Design review of a minibinder against bacterial fructokinase

The starting design is a 93-residue minibinder that lays its third strand alongside a strand of the target, a bacterial fructokinase, and rests its first helix against the neighboring surface. All structures and binding outcomes described here are computed, not measured.

Target sequence: MRIGIDLGGTKVEVIALADDGSERFRHRIATPRDDYAQTLQAIAGLVQLAETHTGERGTVGVGIPARCRRLPAW

Starting design: MRISVELLDKGLSIRLRLSAGDREIVVFYDEEVPPEDYDEAFDEVRRELIDIASVLARQVFGEEVARIFERALDEVFDYARENGRHIDLSPSD

In silico complex, binder last:
Amino acid sequence: MRIGIDLGGTKVEVIALADDGSERFRHRIATPRDDYAQTLQAIAGLVQLAETHTGERGTVGVGIPARCRRLPAW
Amino acid sequence: MRISVELLDKGLSIRLRLSAGDREIVVFYDEEVPPEDYDEAFDEVRRELIDIASVLARQVFGEEVARIFERALDEVFDYARENGRHIDLSPSD
Repeated sequence: MRIGIDLGGTKVEVIALADDGSERFRHRIATPRDDYAQTLQAIAGLVQLAETHTGERGTVGVGIPARCRRLPAW
Repeated sequence: MRISVELLDKGLSIRLRLSAGDREIVVFYDEEVPPEDYDEAFDEVRRELIDIASVLARQVFGEEVARIFERALDEVFDYARENGRHIDLSPSD
């Protein structure tokens, strides 16, 4: 099983895929905007949730899209 | 156990891969950054990537293995910053 996490500015989403690419689990939460540590814990919690729901362990991939980091002129 | 970091030539693009046994964590980052800003952007991003990799390593590999990776992560990024491209390490006890 493959677990993917899409880390967005407003939402964090986990998708668990079977080996054939079929979706086994999907869950989405609001990105904790005020707390970096809560965001880290949310990522780990989504992996745990996917594994608990499916009863399987998987490889984990996290995509960090274009982030809030700004050009140095800020 | 292996850690690899890949740096791509265009913009700031990083692929951090941790593997132990048959399990694997991959963290991707991709941002267009002017070349004169690469060092500052790299230093900011590496902290986030290390933190994400660390919390996931505890969840996926367990605390003992995660601690081994955590001790190696800064070294991997330091080496990648100085040498560029692809760095592959096998941290061990």

The binder's E24, V26 and F28 form backbone hydrogen bonds with the target's V60, V62 and I64. Binder V27, Y29, L49 and I52 gather around target I64, while binder I52, V55, L56 and Q59 cover the target's helical L40, I43 and V47. Around the edges, binder R23 forms a salt bridge with target E51, binder E44 forms another with target R69, and binder D51 hydrogen-bonds to target Y36. All mutations are in the binder, and each design is compared with its parent, the best design up to that point.

E44R/D51Y is a poorer predicted binder than the starting design. Binder R44 loses the salt bridge to target R69 and brings positive charge to an arginine-rich loop. Binder Y51 still leans on target Y36, but gives up the aspartate's hydrogen bond to it and the contact with target L40. Either change could account for the decline, and neither is kept.

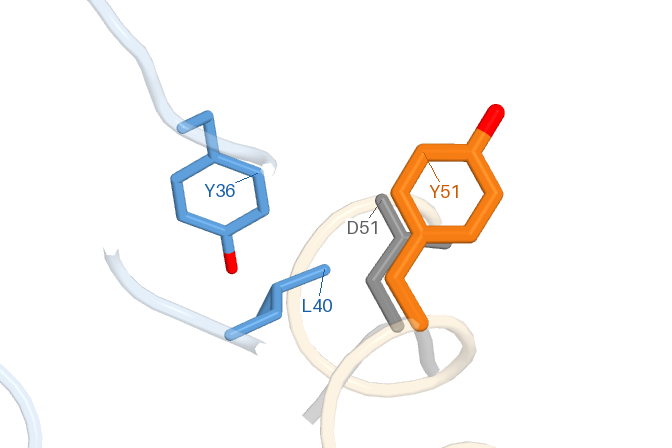
D51Y beside target Y36 and L40, with the old side chain in gray, the new one in orange and target residues in blue. In every panel, a dashed line is a polar contact in that particular model; the discussion ignores those that don't recur across predictions.

With V26I/A41V, predicted binding is about the same. Binder position 26 holds target V60 and V62 through its backbone, which isoleucine does as readily as valine. Binder V41 loses the alanine's contact with target R69, while binder E31 picks up target R67. These shifts bring no net benefit, so the parent stays.

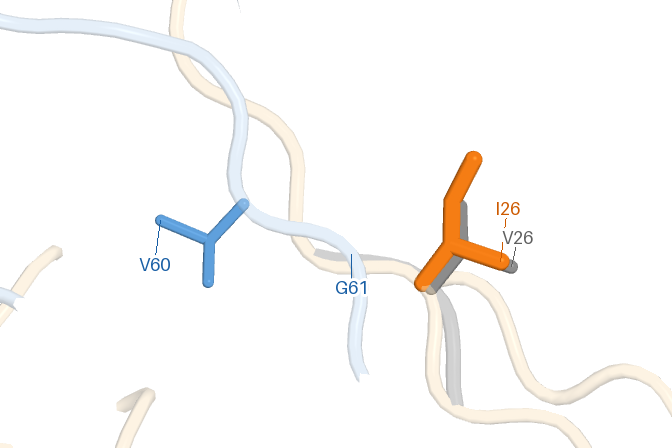
V26I with target V60 and G61.

R23L/A41N/L49M is also level with the parent by the score. Binder L23 lies against target R57 and G58, losing the salt bridge to E51 and the hydrogen bond to the G58 backbone, but also removing a positive charge from beside R57. Those effects may offset each other, and binder Q59 now hydrogen-bonds to target E51. Binder N41 has no lasting contact, and M49 only grazes target I64. The mutations are set aside.

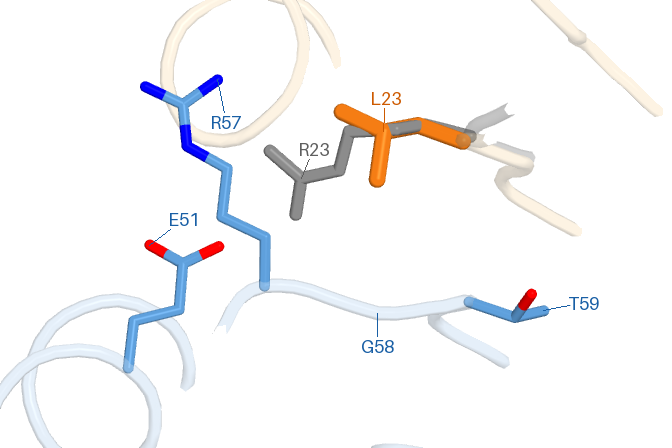
R23L among target E51, R57, G58 and T59.

V26F/Q59V is predicted to bind about as well as the parent and is not adopted. The binder's strand pairing survives an aromatic ring at 26, as might be expected of a backbone interaction. On the helix, binder V59 exchanges the glutamine's contact with target V47 for contacts with A44 and Q48, which looks like an even trade.

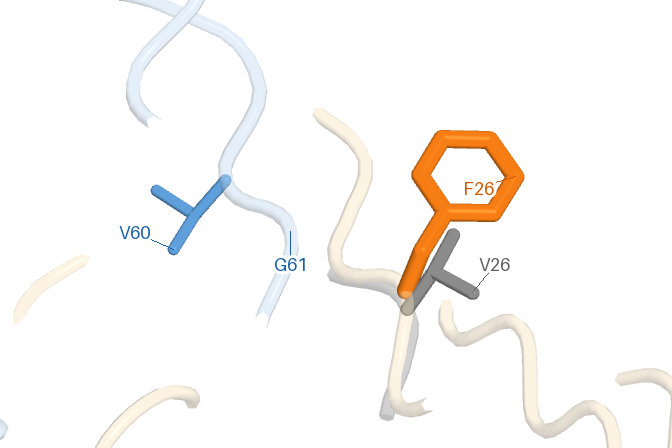
V26F with target V60 and G61.

P34Y/A41D leaves predicted binding essentially unchanged. Binder Y34 reaches target L71, where proline had no regular partner, and binder D41 forms a salt bridge with target R69. Binder V27, however, loses touch with target I64. New contacts on a peripheral loop may simply be worth little, and the starting design remains the parent.

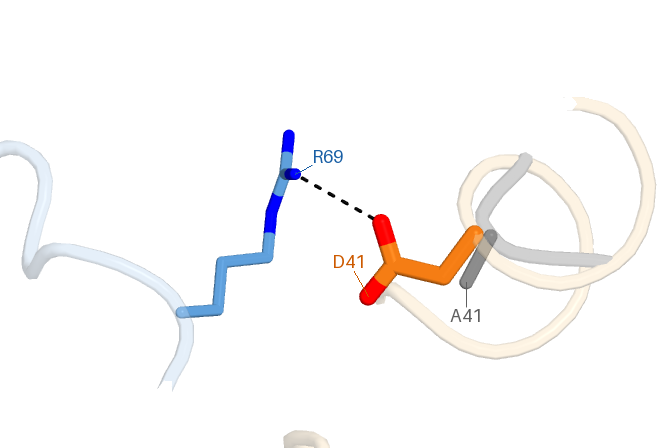
A41D next to target R69.

D37L/L49K/L56R is predicted to bind far worse and is discarded. The model cannot place it on the target with confidence, so only the old contacts offer clues. Binder D37 had no consistent partner, but L49 sat on target I64 and L56 on target I43 and V60. Burying charged side chains against those hydrophobic residues is the likely problem, although the mutations are not tested separately.

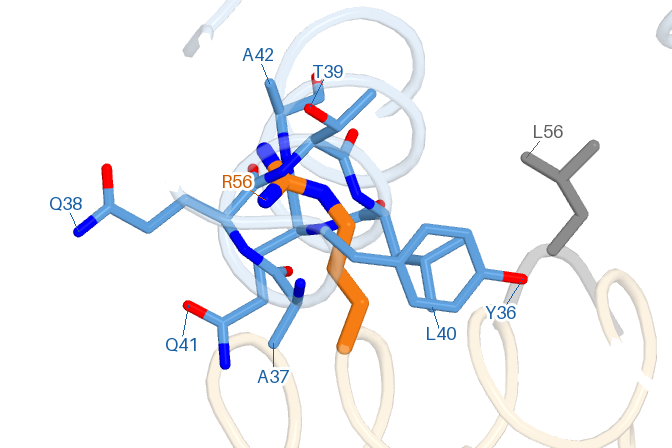
L56R, with the variant laid onto the parent's pose, shown with target Y36 through A42, including L40.

For D22S/E44M, predicted binding holds steady and the parent is retained. Binder S22 loses a marginal contact with target T59, and binder M44 loses the salt bridge to target R69. That bridge therefore seems dispensable. By inference, the decline with E44R/D51Y owes more to the added positive charge or the change at 51 than to the missing glutamate.

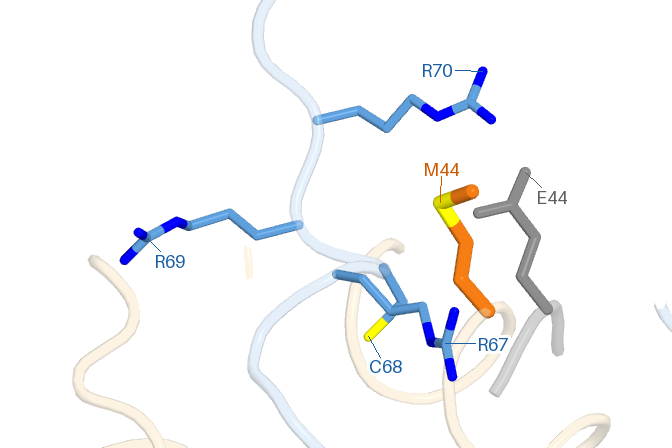
E44M near target R67, C68, R69 and R70.

V27K/E44Q is far inferior by the score and is dropped. Binder K27 touches target V62 instead of I64. The binder's F28 also loses its backbone hydrogen bonding to target I64, and its I52 loses contact with the same residue. Binder Q44 gives up the salt bridge, but methionine did so without evident cost. The lysine is thus the stronger suspect, apparently disturbing both the hydrophobic cluster and the end of the strand pairing.

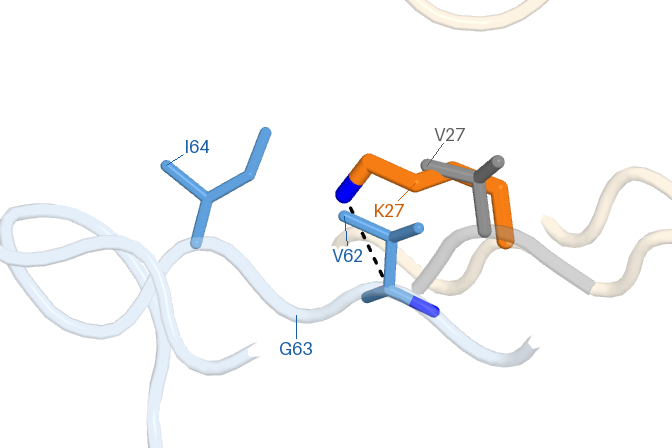
V27K against target V62, G63 and I64.

Predicted binding is weaker for E24Q/L49Y, which is not kept. Binder Q24 preserves the contact with target T59 and the backbone bonding to V60, and binder Y49 still rests on target I64. The contacts do not explain the result. A bulky, partly polar tyrosine may fit less well than leucine, but the lost charge at 24 could also matter.

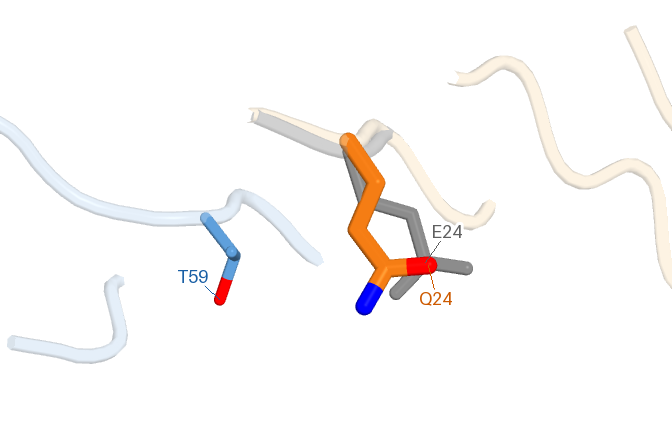
E24Q beside target T59.

V26H/L49M gives stronger predicted binding. Binder H26 makes the same backbone bonds to target V60 and V62, and binder M49 takes over the leucine's place on target I64, so the contacts reveal no clear cause. Flexible, nonpolar methionine may settle well here, but L49M brought no gain alongside R23L/A41N, and histidine is not tested alone. The pair is carried forward as the new parent.

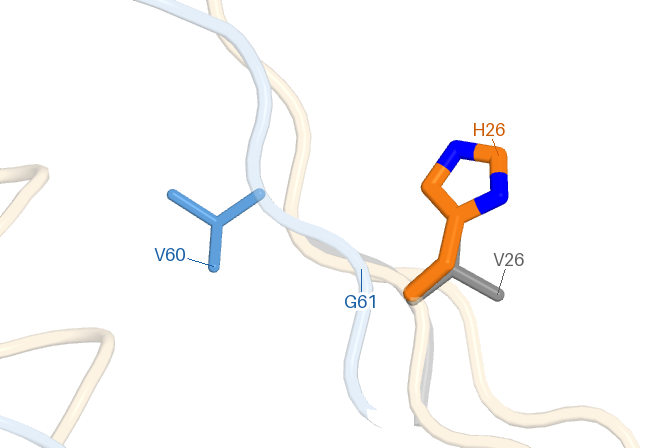
V26H with target V60 and G61.

F28S/E31D performs about like this new parent by the score and does not replace it. Binder S28 loses the ring's contacts with target G61, V62 and G63 but keeps the backbone bonds to V62 and I64, suggesting that the main chain matters most here. Binder D31 stays on target A66 and trades packing against R67 for a hydrogen bond to its backbone.

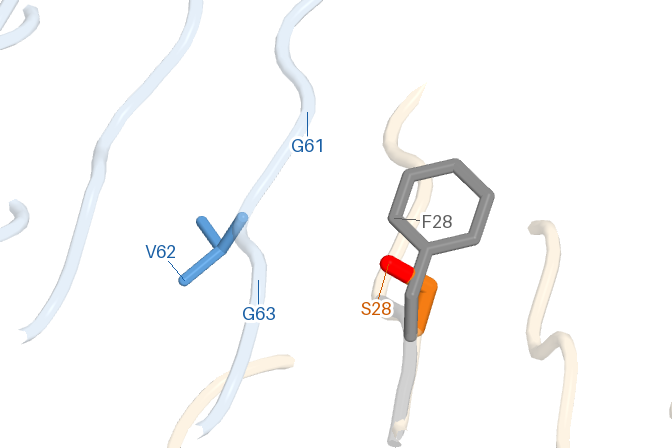
F28S over target G61, V62 and G63.

E24P/D30S is predicted to bind worse and is rejected. Binder P24 still contacts target T59 and bonds to the V60 backbone, while binder S30 only brushes target I64 and A66. Proline lacks an amide hydrogen and suits strands poorly, so it may strain the pairing. Binder F28 does lose contact with target G63, but the cause remains uncertain.

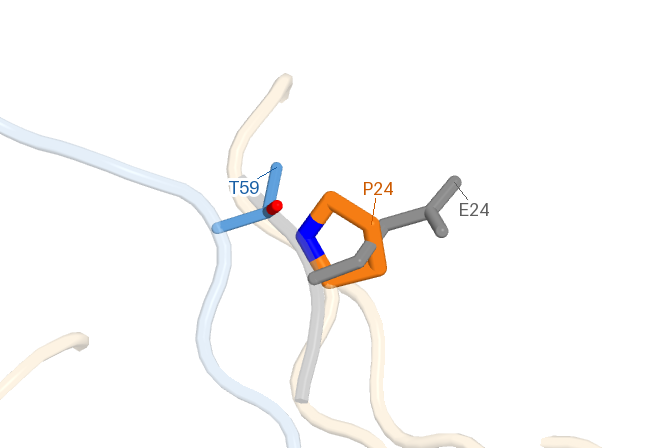
E24P beside target T59.

R23W/E24Q/I52A is a much poorer predicted binder, with no reliable placement on the target, and is not kept. In the parent, binder I52 spans target I43, V62 and I64, so alanine would probably leave a cavity at the center of the interface. Tryptophan at 23 removes the salt bridge to target E51 and adds bulk, though leucine there was tolerated. E24Q has already appeared in an inferior design and may contribute too.

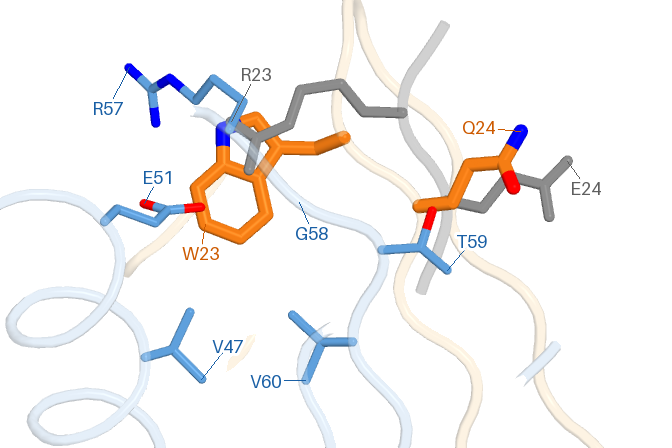
R23W and E24Q with target V47, E51, R57, G58, T59 and V60.

F28Q/D37M makes little difference to predicted binding, and the parent stands. Like serine, binder Q28 keeps the backbone bonds and sheds the ring's packing on target G61 through G63. Binder M37 reaches target L71, and binder D22 gains a salt bridge with target R57. As with P34Y, reaching L71 comes with no overall advantage.

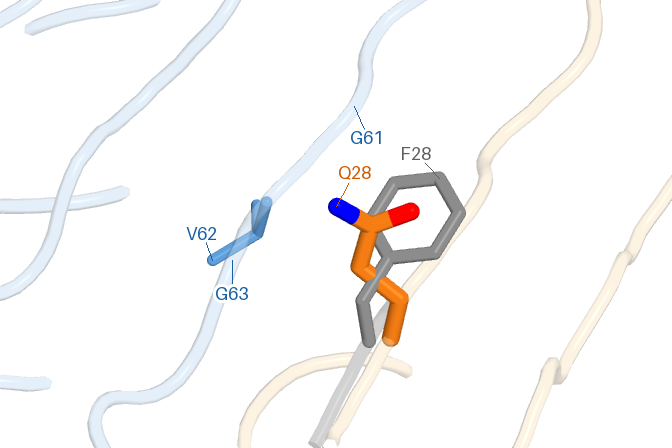
F28Q over target G61, V62 and G63.

I25Q/D37S is inferior by the score and is left behind. Binder Q25 skims target V60 just as isoleucine did, and binder position 37 has no lasting contact before or after. The interface offers no clear explanation. One possibility is that I25 helps hold the binder's strand against its own helix, a job less suited to polar glutamine.

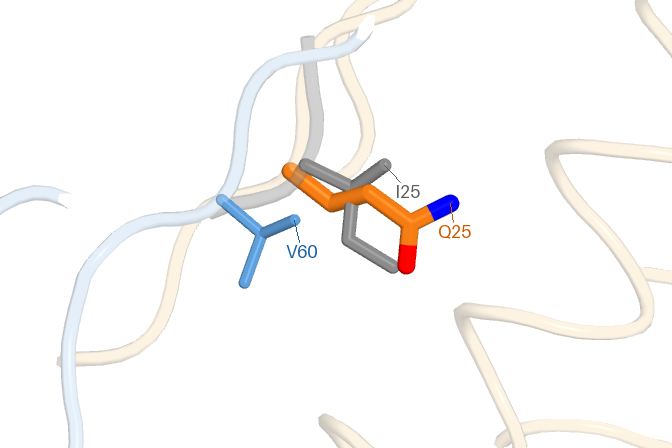
I25Q near target V60.

E31D/E48I/V60M is a better predicted binder and becomes the parent. Binder I48 leaves the glutamate's contact with target Y36 to lie against I64 and R70, and binder V45 joins it on I64. Binder M60 sits on target V60, which valine scarcely reached, while binder L56 shifts away from that residue and gains target A44. Binder D31 again hydrogen-bonds to the target's R67 backbone. Since E31D brought no gain alongside F28S, fuller hydrophobic coverage from 48 and 60 is a plausible explanation, but no single mutation can be credited.

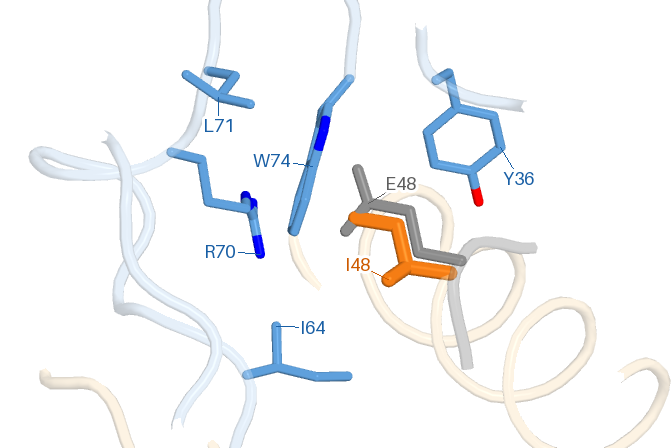
E48I among target Y36, I64, R70, L71 and W74.

This design, carrying V26H/E31D/E48I/M49 in place of L49/V60M, is the best overall. It is predicted to bind far better than the starting design, and its interface is modelled with confidence.

Final design: MRISVELLDKGLSIRLRLSAGDREIHVFYDDEVPPEDYDEAFDEVRRIMIDIASVLARQMFGEEVARIFERALDEVFDYARENGRHIDLSPSD

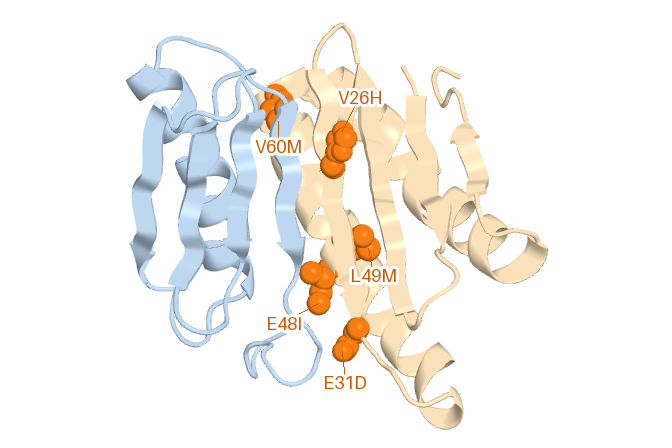
The whole final complex, with the target in pale blue, the binder in pale orange and side chains that differ from the start as orange spheres.

The predictions favor a binder that pairs a strand with target V60, V62 and I64 and covers the adjacent hydrophobic surface with a helix. Binder positions 24, 26 and 28 supply the backbone bonds. Position 26 accepts varied side chains, with histidine in the best design, and 28 tolerates polar replacements. Around target I64, the favored arrangement is valine at binder 27 and 45, isoleucine at 48 and 52, methionine at 49 and tyrosine at 29. Binder L56 and M60 extend the nonpolar cover over target I43, V47 and V60.

At the rim, the best design keeps binder D51 against target Y36, R23 against target E51, and the acidic D31 and E44 beside the target's arginine-rich loop, although the salt bridges appear replaceable and added peripheral contacts bring little predicted benefit. With the caveat that mutations were tested in combination, the predictions argue most strongly against charge at binder 27, 49 or 56 and against shrinking I52. More tentatively, they disfavor replacing E24, a polar residue at 25, arginine at 44 and tyrosine at 49 or 51.